# A minibinder against a GCN5-related N-acetyltransferase from Fluviicola

The binder covered a largely hydrophobic surface of this acetyltransferase. A helix and the loop after it formed one side, and loops rich in methionine and proline, with a neighbouring helix, formed the other. All structures and outcomes here were computed, not measured.

Target sequence: MYTIIPFEKKYQEGISEMMTGIQDEFEILFRNPDGKQISDIAGPENLFWIALNGNEVAGTIGVSRIDDDSAFLRHLFVSKEHRGAQSNVSKRLLDIALNEAKILGYKSIYLGTMEQFKAAQRFYSKNNFVCIPREALPTEMPVSPMDTIFYLLKNKELNPAL

Starting binder, 67 residues in three helices: SLEEFREELRQALRKALEVAGYTPEEALFALLEEAQSGAGDNLTPEEKEVYKEVARRFMEEEARRRQ

A model of the two together, with the target as the first chain:
Amino acid sequence: MYTIIPFEKKYQEGISEMMTGIQDEFEILFRNPDGKQISDIAGPENLFWIALNGNEVAGTIGVSRIDDDSAFLRHLFVSKEHRGAQSNVSKRLLDIALNEAKILGYKSIYLGTMEQFKAAQRFYSKNNFVCIPREALPTEMPVSPMDTIFYLLKNKELNPAL
Amino acid sequence: SLEEFREELRQALRKALEVAGYTPEEALFALLEEAQSGAGDNLTPEEKEVYKEVARRFMEEEARRRQ
Repeated sequence: MYTIIPFEKKYQEGISEMMTGIQDEFEILFRNPDGKQISDIAGPENLFWIALNGNEVAGTIGVSRIDDDSAFLRHLFVSKEHRGAQSNVSKRLLDIALNEAKILGYKSIYLGTMEQFKAAQRFYSKNNFVCIPREALPTEMPVSPMDTIFYLLKNKELNPAL
Repeated sequence: SLEEFREELRQALRKALEVAGYTPEEALFALLEEAQSGAGDNLTPEEKEVYKEVARRFMEEEARRRQ
């Protein structure tokens, strides 16, 4: 059973352990870049949630502010043992992040991925994201050089009439 | 194809280094994040082996350049 909670600094070691396990899975062991850990980024404009299985961090997701109306998703990681439809960790993390974005008043949630990663594209499409051109992204959104396809979720799902 | 997939991974890493000015570690972190996007595992077993080969060669080439 997974518990989804907001990030707190005390969980950073568990997140780092999850990330080392993911690196081991891909046999690519490298030093994590400076300034890229959740504890380095987290703050009022960069919110993160973690999935816990007992004492183990099973996954993460982040929502980062672009402006008052827009945010973007980042750092959706799920450890190998917790992937798949039975555990549904990715979906639970996404649902929490989207619900919080709605409470905060964001009207548009963006993300980017690579065209080669079809499972990611199916996941976001199933969750009501729609594909958009790069030119439709907010100018201030940080865009990974890896990203070649972009998605948007509009406010009908995030912010019902007040 | 797997060879198209291999070349696209190579090009993504090169773009990160040469266009975006990433360090090798930043490029690998970004690529790992993409492999984990969405449902967590974006790769077939065959694609995972290609990914591992590309990442390993990338690190070896960058280690030689630092010397």

Each candidate was built on, and compared with, the template, the best design up to that point.

## Glycine 38 to valine

The backbone of binder Gly38, in the loop after helix 2, hydrogen-bonded to target Ser90 and Tyr124. Carrying valine, the binder was predicted to bind far more weakly than the template. No reliable pose emerged, perhaps because a branched side chain could not fit this close approach or adopt glycine's backbone angles.

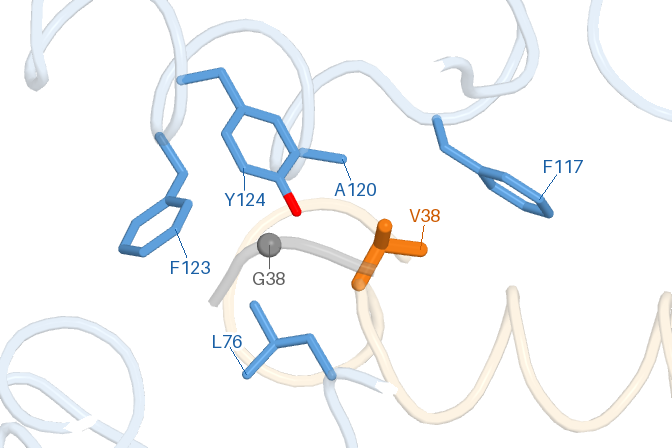
Glycine 38 to valine, overlaid on the earlier pose near target Leu76, Phe123 and Tyr124, with the old side chain gray, the new one orange and target residues blue. Here and below, any dashes link polar atoms that lie close in one sampled model; the text counts only contacts that most of the models share.

## Glutamate 25 to aspartate, alanine 35 to isoleucine

In binder helix 2, Glu25 grazed target Phe30, Arg31 and Pro33, while Ala35 rested on target Phe26. Introducing both changes gave much looser predicted binding. The complex could not be placed with confidence. Crowding by isoleucine was plausible, but neither change was tested alone.

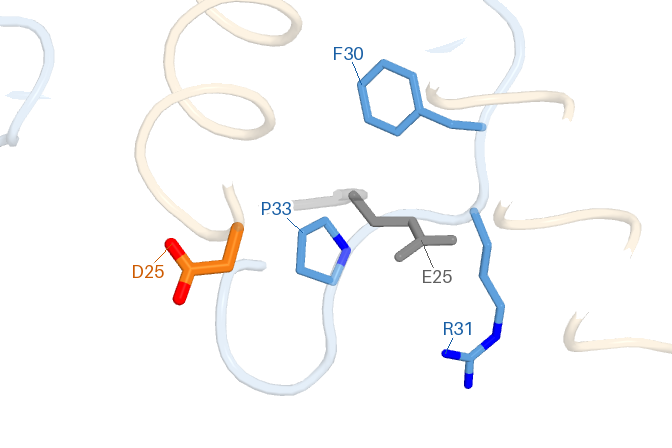
Glutamate 25 to aspartate, overlaid on the earlier pose beside target Phe30, Arg31 and Pro33.

## Serine 37 to glycine

Binder Ser37, just past helix 2, hydrogen-bonded to target Tyr124. Predicted affinity went up, and this candidate became the template. Gly37 only brushed target Leu76 and Ala120, but binder Glu25 settled against target Phe30 and binder Asp41 against target Arg83. A more flexible loop may have seated the binder better, outweighing the lost bond.

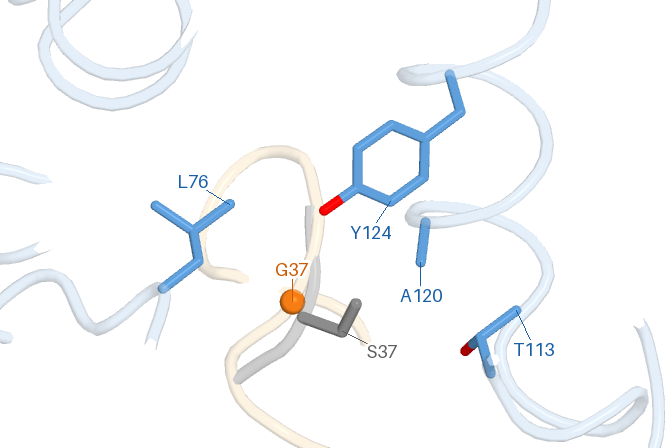
Serine 37 to glycine, with target Leu76, Ala120 and Tyr124.

## Leucine 32 to phenylalanine, glutamine 36 to alanine

In binder helix 2, Leu32 touched target Ile22, Phe26 and Ile28. Binder Gln36 touched target Ile22, Phe26 and Phe77 and hydrogen-bonded to Arg83. The variant was modelled as an improved binder, and both changes were carried forward. Phe32 kept leucine's partners and added target Met19 and Gln23, while Ala36 retained only Phe26. The ring probably filled this hydrophobic patch more fully, though the pair left the credit unassigned.

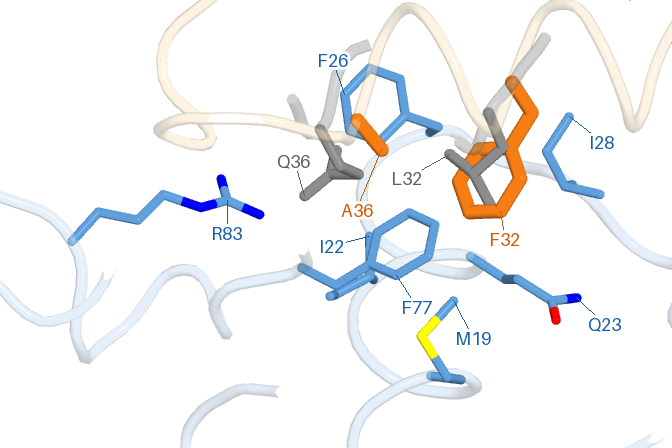
Leucine 32 to phenylalanine and glutamine 36 to alanine, with target Met19, Ile22, Gln23, Phe26 and Arg83.

## Glutamate 34 to alanine

Binder Glu34, in helix 2, lay against target Met114, Phe117 and Met146, close to the like-charged Asp147. The prediction flagged little change in affinity, so the template stayed. Alanine kept Met114 and Phe117. Relief from charge repulsion may have offset losing Met146.

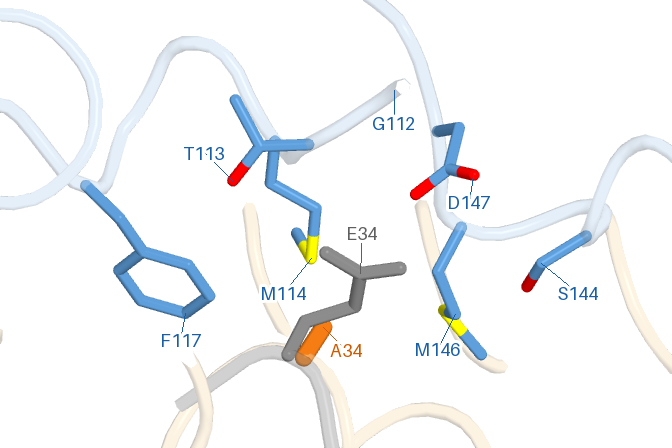
Glutamate 34 to alanine, with target Met114, Phe117, Met146 and Asp147.

## Phenylalanine 32 to tyrosine, glutamate 33 to asparagine

Binder Phe32 occupied the patch running from target Met19 to Ile28, and binder Glu33 leaned on target Phe77. With both changes, the binder was predicted to be severely impaired. Tyr32 hydrogen-bonded to the backbone of target Gln23 but lost Met19, while Asn33 kept Phe77. Binder Leu28 and Phe29 both left target Ile28. The hydroxyl may have displaced the ring, although asparagine could also have contributed.

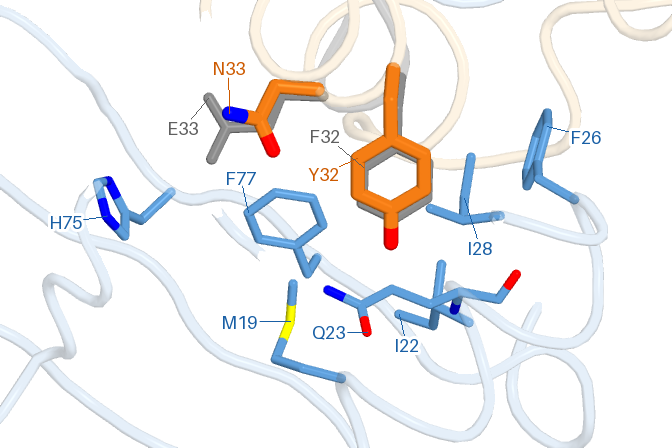
Phenylalanine 32 to tyrosine and glutamate 33 to asparagine, with target Met19, Gln23, Ile28 and Phe77.

## Alanine 16 to leucine

Binder Ala16, in helix 1, touched target Pro145. With leucine introduced, predicted binding held steady, and the change was not kept. Leu16 also reached target Met146, but binder Ala30 lost that residue and binder Tyr22 lost Pro145. The extra bulk seemed to redistribute contacts with no net benefit.

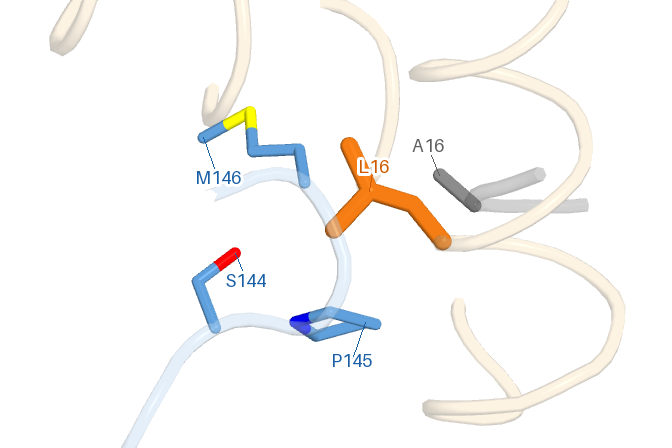
Alanine 16 to leucine, with target Ser144, Pro145 and Met146.

## Alanine 20 to valine, glycine 40 to glutamate

Binder Ala20, in helix 1, met target Pro145, and the backbone of loop residue Gly40 hydrogen-bonded to target Arg83. Computed affinity went down. Val20 kept Pro145, but Glu40 merely skimmed target Arg83 and Ala119, forming no salt bridge. The backbone bond and binder Asp41's contact with Arg83 disappeared, suggesting a disturbed loop without clearing valine.

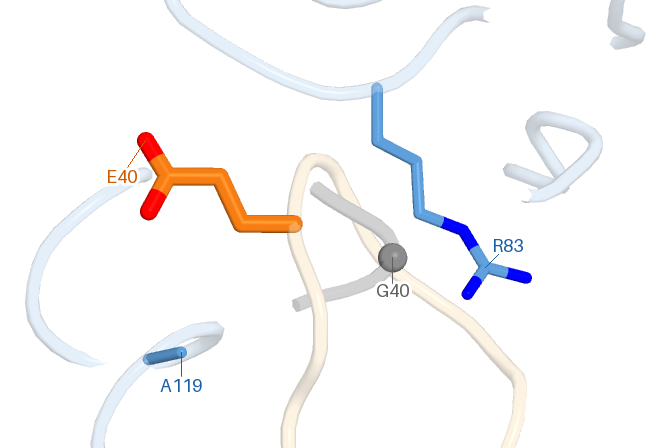
Glycine 40 to glutamate, with target Arg83 and Ala119.

## Alanine 30 to glutamine, alanine 36 to asparagine

In binder helix 2, Ala30 touched target Met146 and Ala36 touched target Phe26. This variant behaved as a weaker binder in the prediction. Gln30 added a hydrogen bond to target Ser144, and Asn36 added target Ile22 and Phe77. Burying polar amides among hydrophobic groups may have cost more than these contacts returned, though either change could have been responsible.

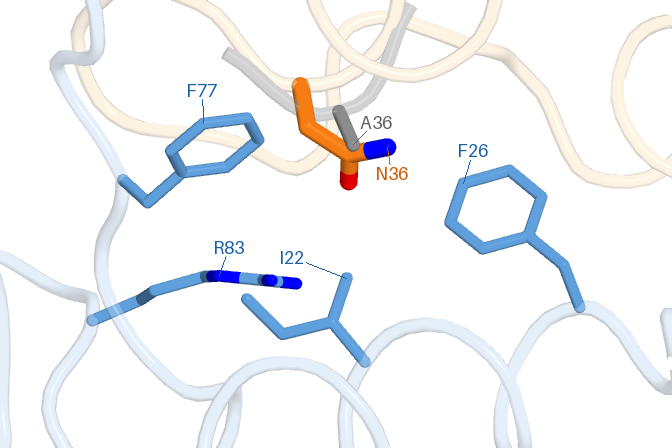
Alanine 36 to asparagine, with target Ile22, Phe26, Phe77 and Arg83.

## Alanine 16 to lysine, glutamate 25 to glutamine

Binder Ala16 sat against target Pro145, and binder Glu25 against target Phe30 and Pro33. The pair was flagged for a large predicted loss of affinity. Lys16 reached target Met146 and hydrogen-bonded to Ser144, but binder Ala20 and Tyr22 lost Pro145, and Gln25 lost Pro33. Since leucine had been tolerated at 16, bulk alone seemed a less likely cause than the altered charge at one or both sites.

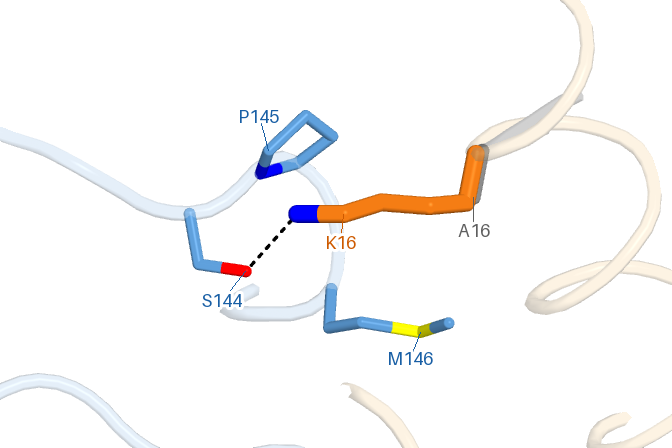
Alanine 16 to lysine, with target Ser144, Pro145 and Met146.

## Leucine 31 to isoleucine

Binder Leu31, midway along helix 2, bridged target Met114 and Met146. Carrying isoleucine, the binder was expected to bind much less well. Ile31 kept only Met146, and binder Glu34 lost its own contact there. The two side chains are equal in size, so shape was the likely cause: isoleucine branches nearer the backbone and apparently could not span both methionines.

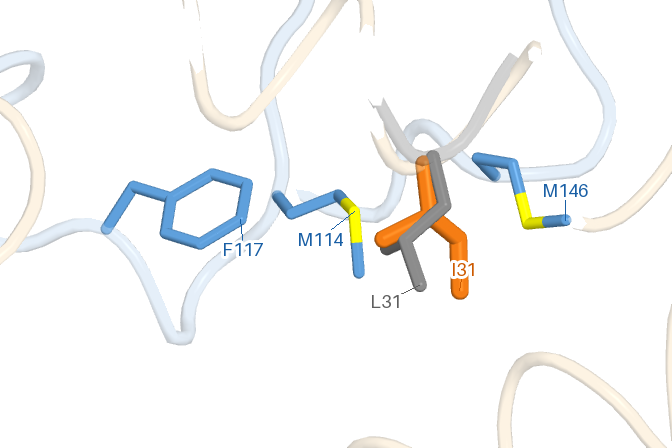
Leucine 31 to isoleucine, with target Met114, Phe117 and Met146.

## Tyrosine 22 to leucine

Binder Tyr22, in the loop between helices 1 and 2, rested on target Pro145. Introducing leucine left predicted binding about level, and the template stood. Leu22 held the same proline, although binder Ala16 slipped off it. This contact apparently did not require an aromatic ring.

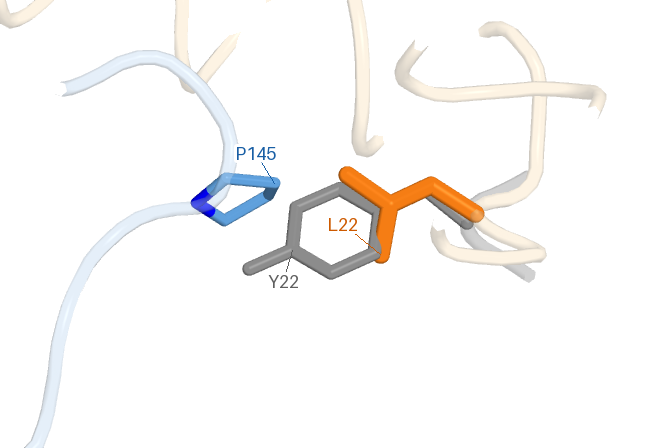
Tyrosine 22 to leucine, with target Pro145.

## Phenylalanine 32 to leucine

Binder Phe32 contacted target Met19, Ile22, Gln23, Phe26 and Ile28. On restoring the original leucine, predicted affinity fell sharply. Leu32 picked up target Phe30 but lost Met19 and Ile28, and binder Leu28 and Phe29 also left Ile28. This isolated phenylalanine's value, at least alongside binder Ala36. Both leucine and tyrosine had missed Met19, suggesting that the site suited a large, wholly nonpolar ring.

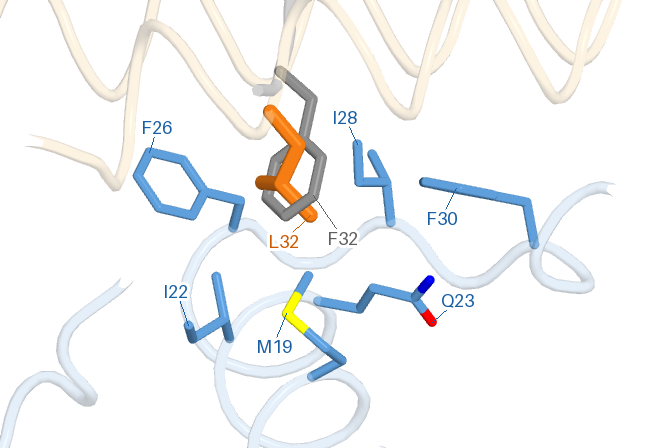
Phenylalanine 32 to leucine, with target Met19, Ile22, Phe26, Ile28 and Phe30.

## Alanine 30 to leucine

Binder Ala30 lay against target Met146. The variant was modelled as equivalent to the template and was not adopted. Leu30 added target Pro145 while binder Ala16 lost it, apparently an even trade. Size at 30 therefore seemed an unlikely explanation for the earlier result with glutamine 30 and asparagine 36.

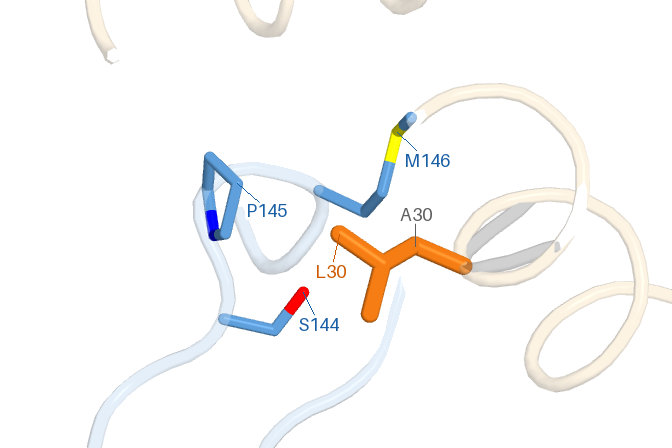
Alanine 30 to leucine, with target Ser144, Pro145 and Met146.

## Tyrosine 51 to phenylalanine

Binder Tyr51, in helix 3, covered target Phe26 and Ile28. The prediction flagged a gain in affinity, and this candidate became the template. Phe51 kept the same partners, while binder Met59 reached target Phe30 and binder Lys15 hydrogen-bonded to the backbone of target Pro145. Removing a hydroxyl with no bonding partner on the target probably made the ring easier to bury.

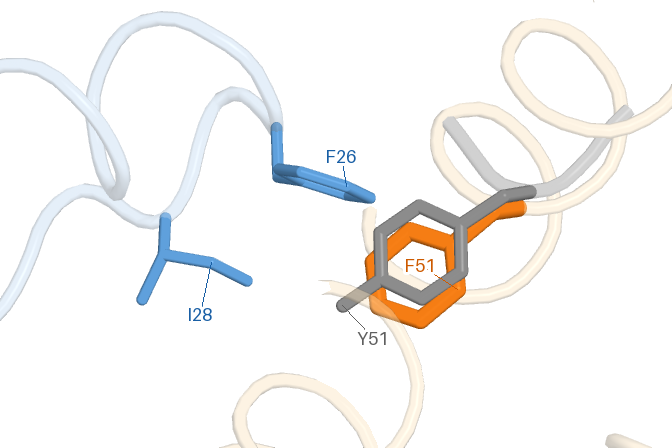
Tyrosine 51 to phenylalanine, with target Phe26 and Ile28.

## Glutamate 34 to alanine, arginine 57 to glutamate

Binder Glu34 still touched target Met114, Phe117 and Met146, whereas binder Arg57, in helix 3, had no lasting target contact. Carrying both changes, the binder was impaired in predicted binding. Ala34 lost Met146, binder Lys15 lost its hydrogen bond, and Glu57 stayed clear of the target. Alanine's earlier neutrality pointed to the charge reversal, but the contacts did not explain how it would act.

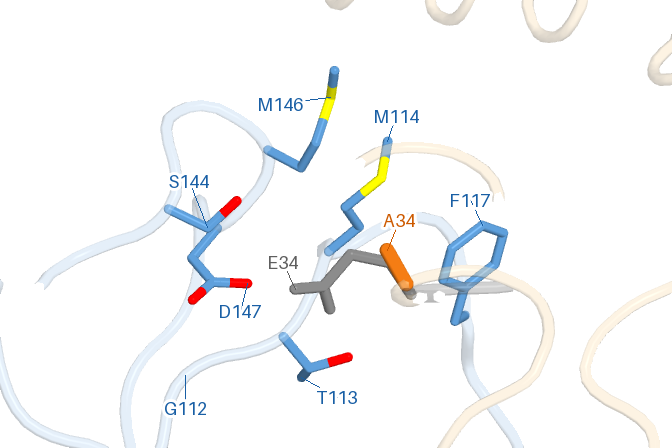
Glutamate 34 to alanine, with target Met114, Phe117, Met146 and Asp147.

## Glutamate 26 to aspartate, phenylalanine 29 to leucine

In binder helix 2, Glu26 touched target Pro33, while Phe29 spread across target Gln23, Ile28 and the loop from Phe30 to Pro33. Introducing the pair gave looser predicted binding. Asp26 formed a salt bridge with target Lys36, and Leu29 touched only target Phe30 and Lys36. The salt bridge may not have repaid the ring's lost coverage, though the changes were not separated.

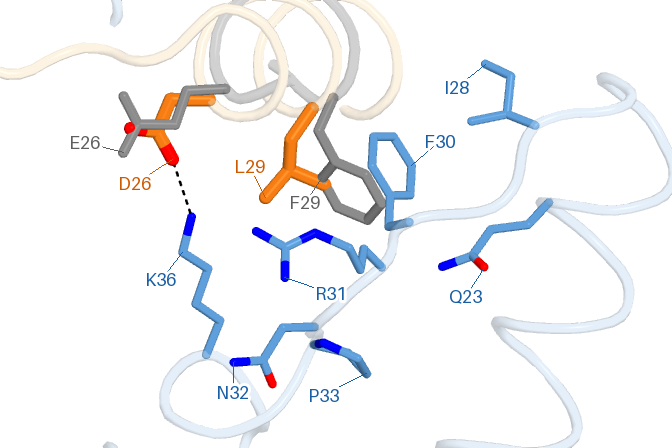
Glutamate 26 to aspartate and phenylalanine 29 to leucine, with target Gln23, Ile28, Phe30, Pro33 and Lys36.

## Glutamate 34 to alanine, alongside phenylalanine 51

In this template, binder Glu34 remained against target Met114, Phe117 and Met146, near Asp147. With alanine alone, computed affinity was essentially flat, so the template stayed. Ala34 again gave up Met146 and escaped the like charge. This implicated arginine 57 to glutamate in the paired candidate's decline, alone or in combination with alanine.

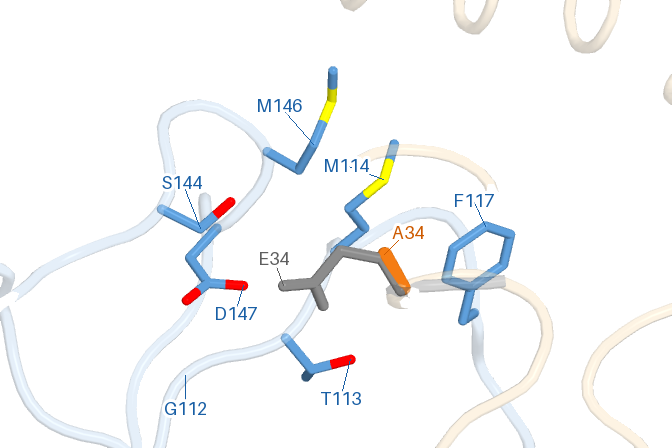
Glutamate 34 to alanine, with target Met114, Phe117, Met146 and Asp147.

## The best design

The best design combined leucine 32 to phenylalanine, glutamine 36 to alanine, serine 37 to glycine and tyrosine 51 to phenylalanine. It was predicted to bind far better than the starting binder, with a confidently modelled interface.

Its sequence: SLEEFREELRQALRKALEVAGYTPEEALFALFEEAAGGAGDNLTPEEKEVFKEVARRFMEEEARRRQ

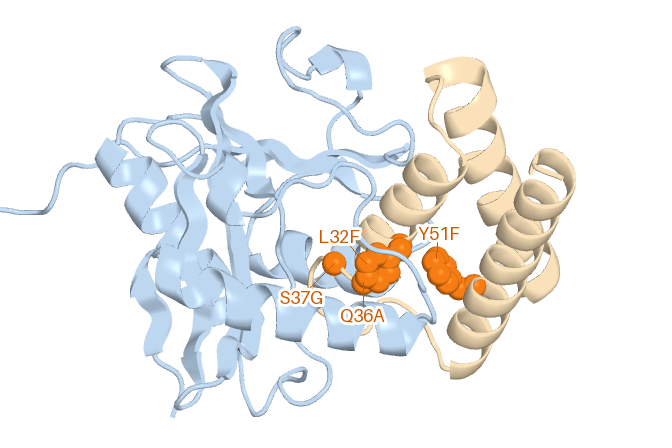
The whole final complex, with the target pale blue, the binder pale orange and side chains that differ from the start as orange spheres.

## What this target wants from a binder

The predictions favored nonpolar rings on the target surface around Ile22, Phe26 and Ile28. Binder position 32 did best as phenylalanine reaching target Met19, with alanine nearby at 36, and position 51 preferred phenylalanine to tyrosine. Binder Phe29 covered the adjoining target loop, although its contribution was never isolated. Across the site, binder position 31 favored leucine spanning target Met114 and Met146. The loop after helix 2 did best with glycine at 37 and 38 and, less certainly, 40.

Binder positions 16, 22 and 30, around target Pro145 and Met146, each accepted leucine without gain, and position 34 accepted alanine.

The predictions argued most clearly against isoleucine at binder position 31, leucine at 32 alongside Ala36, and valine at 38. Paired changes also counselled caution over replacing binder Glu25, reversing the charge at 57, or placing polar groups against the hydrophobic patches, where a new hydrogen bond or salt bridge repeatedly came with weaker predicted binding.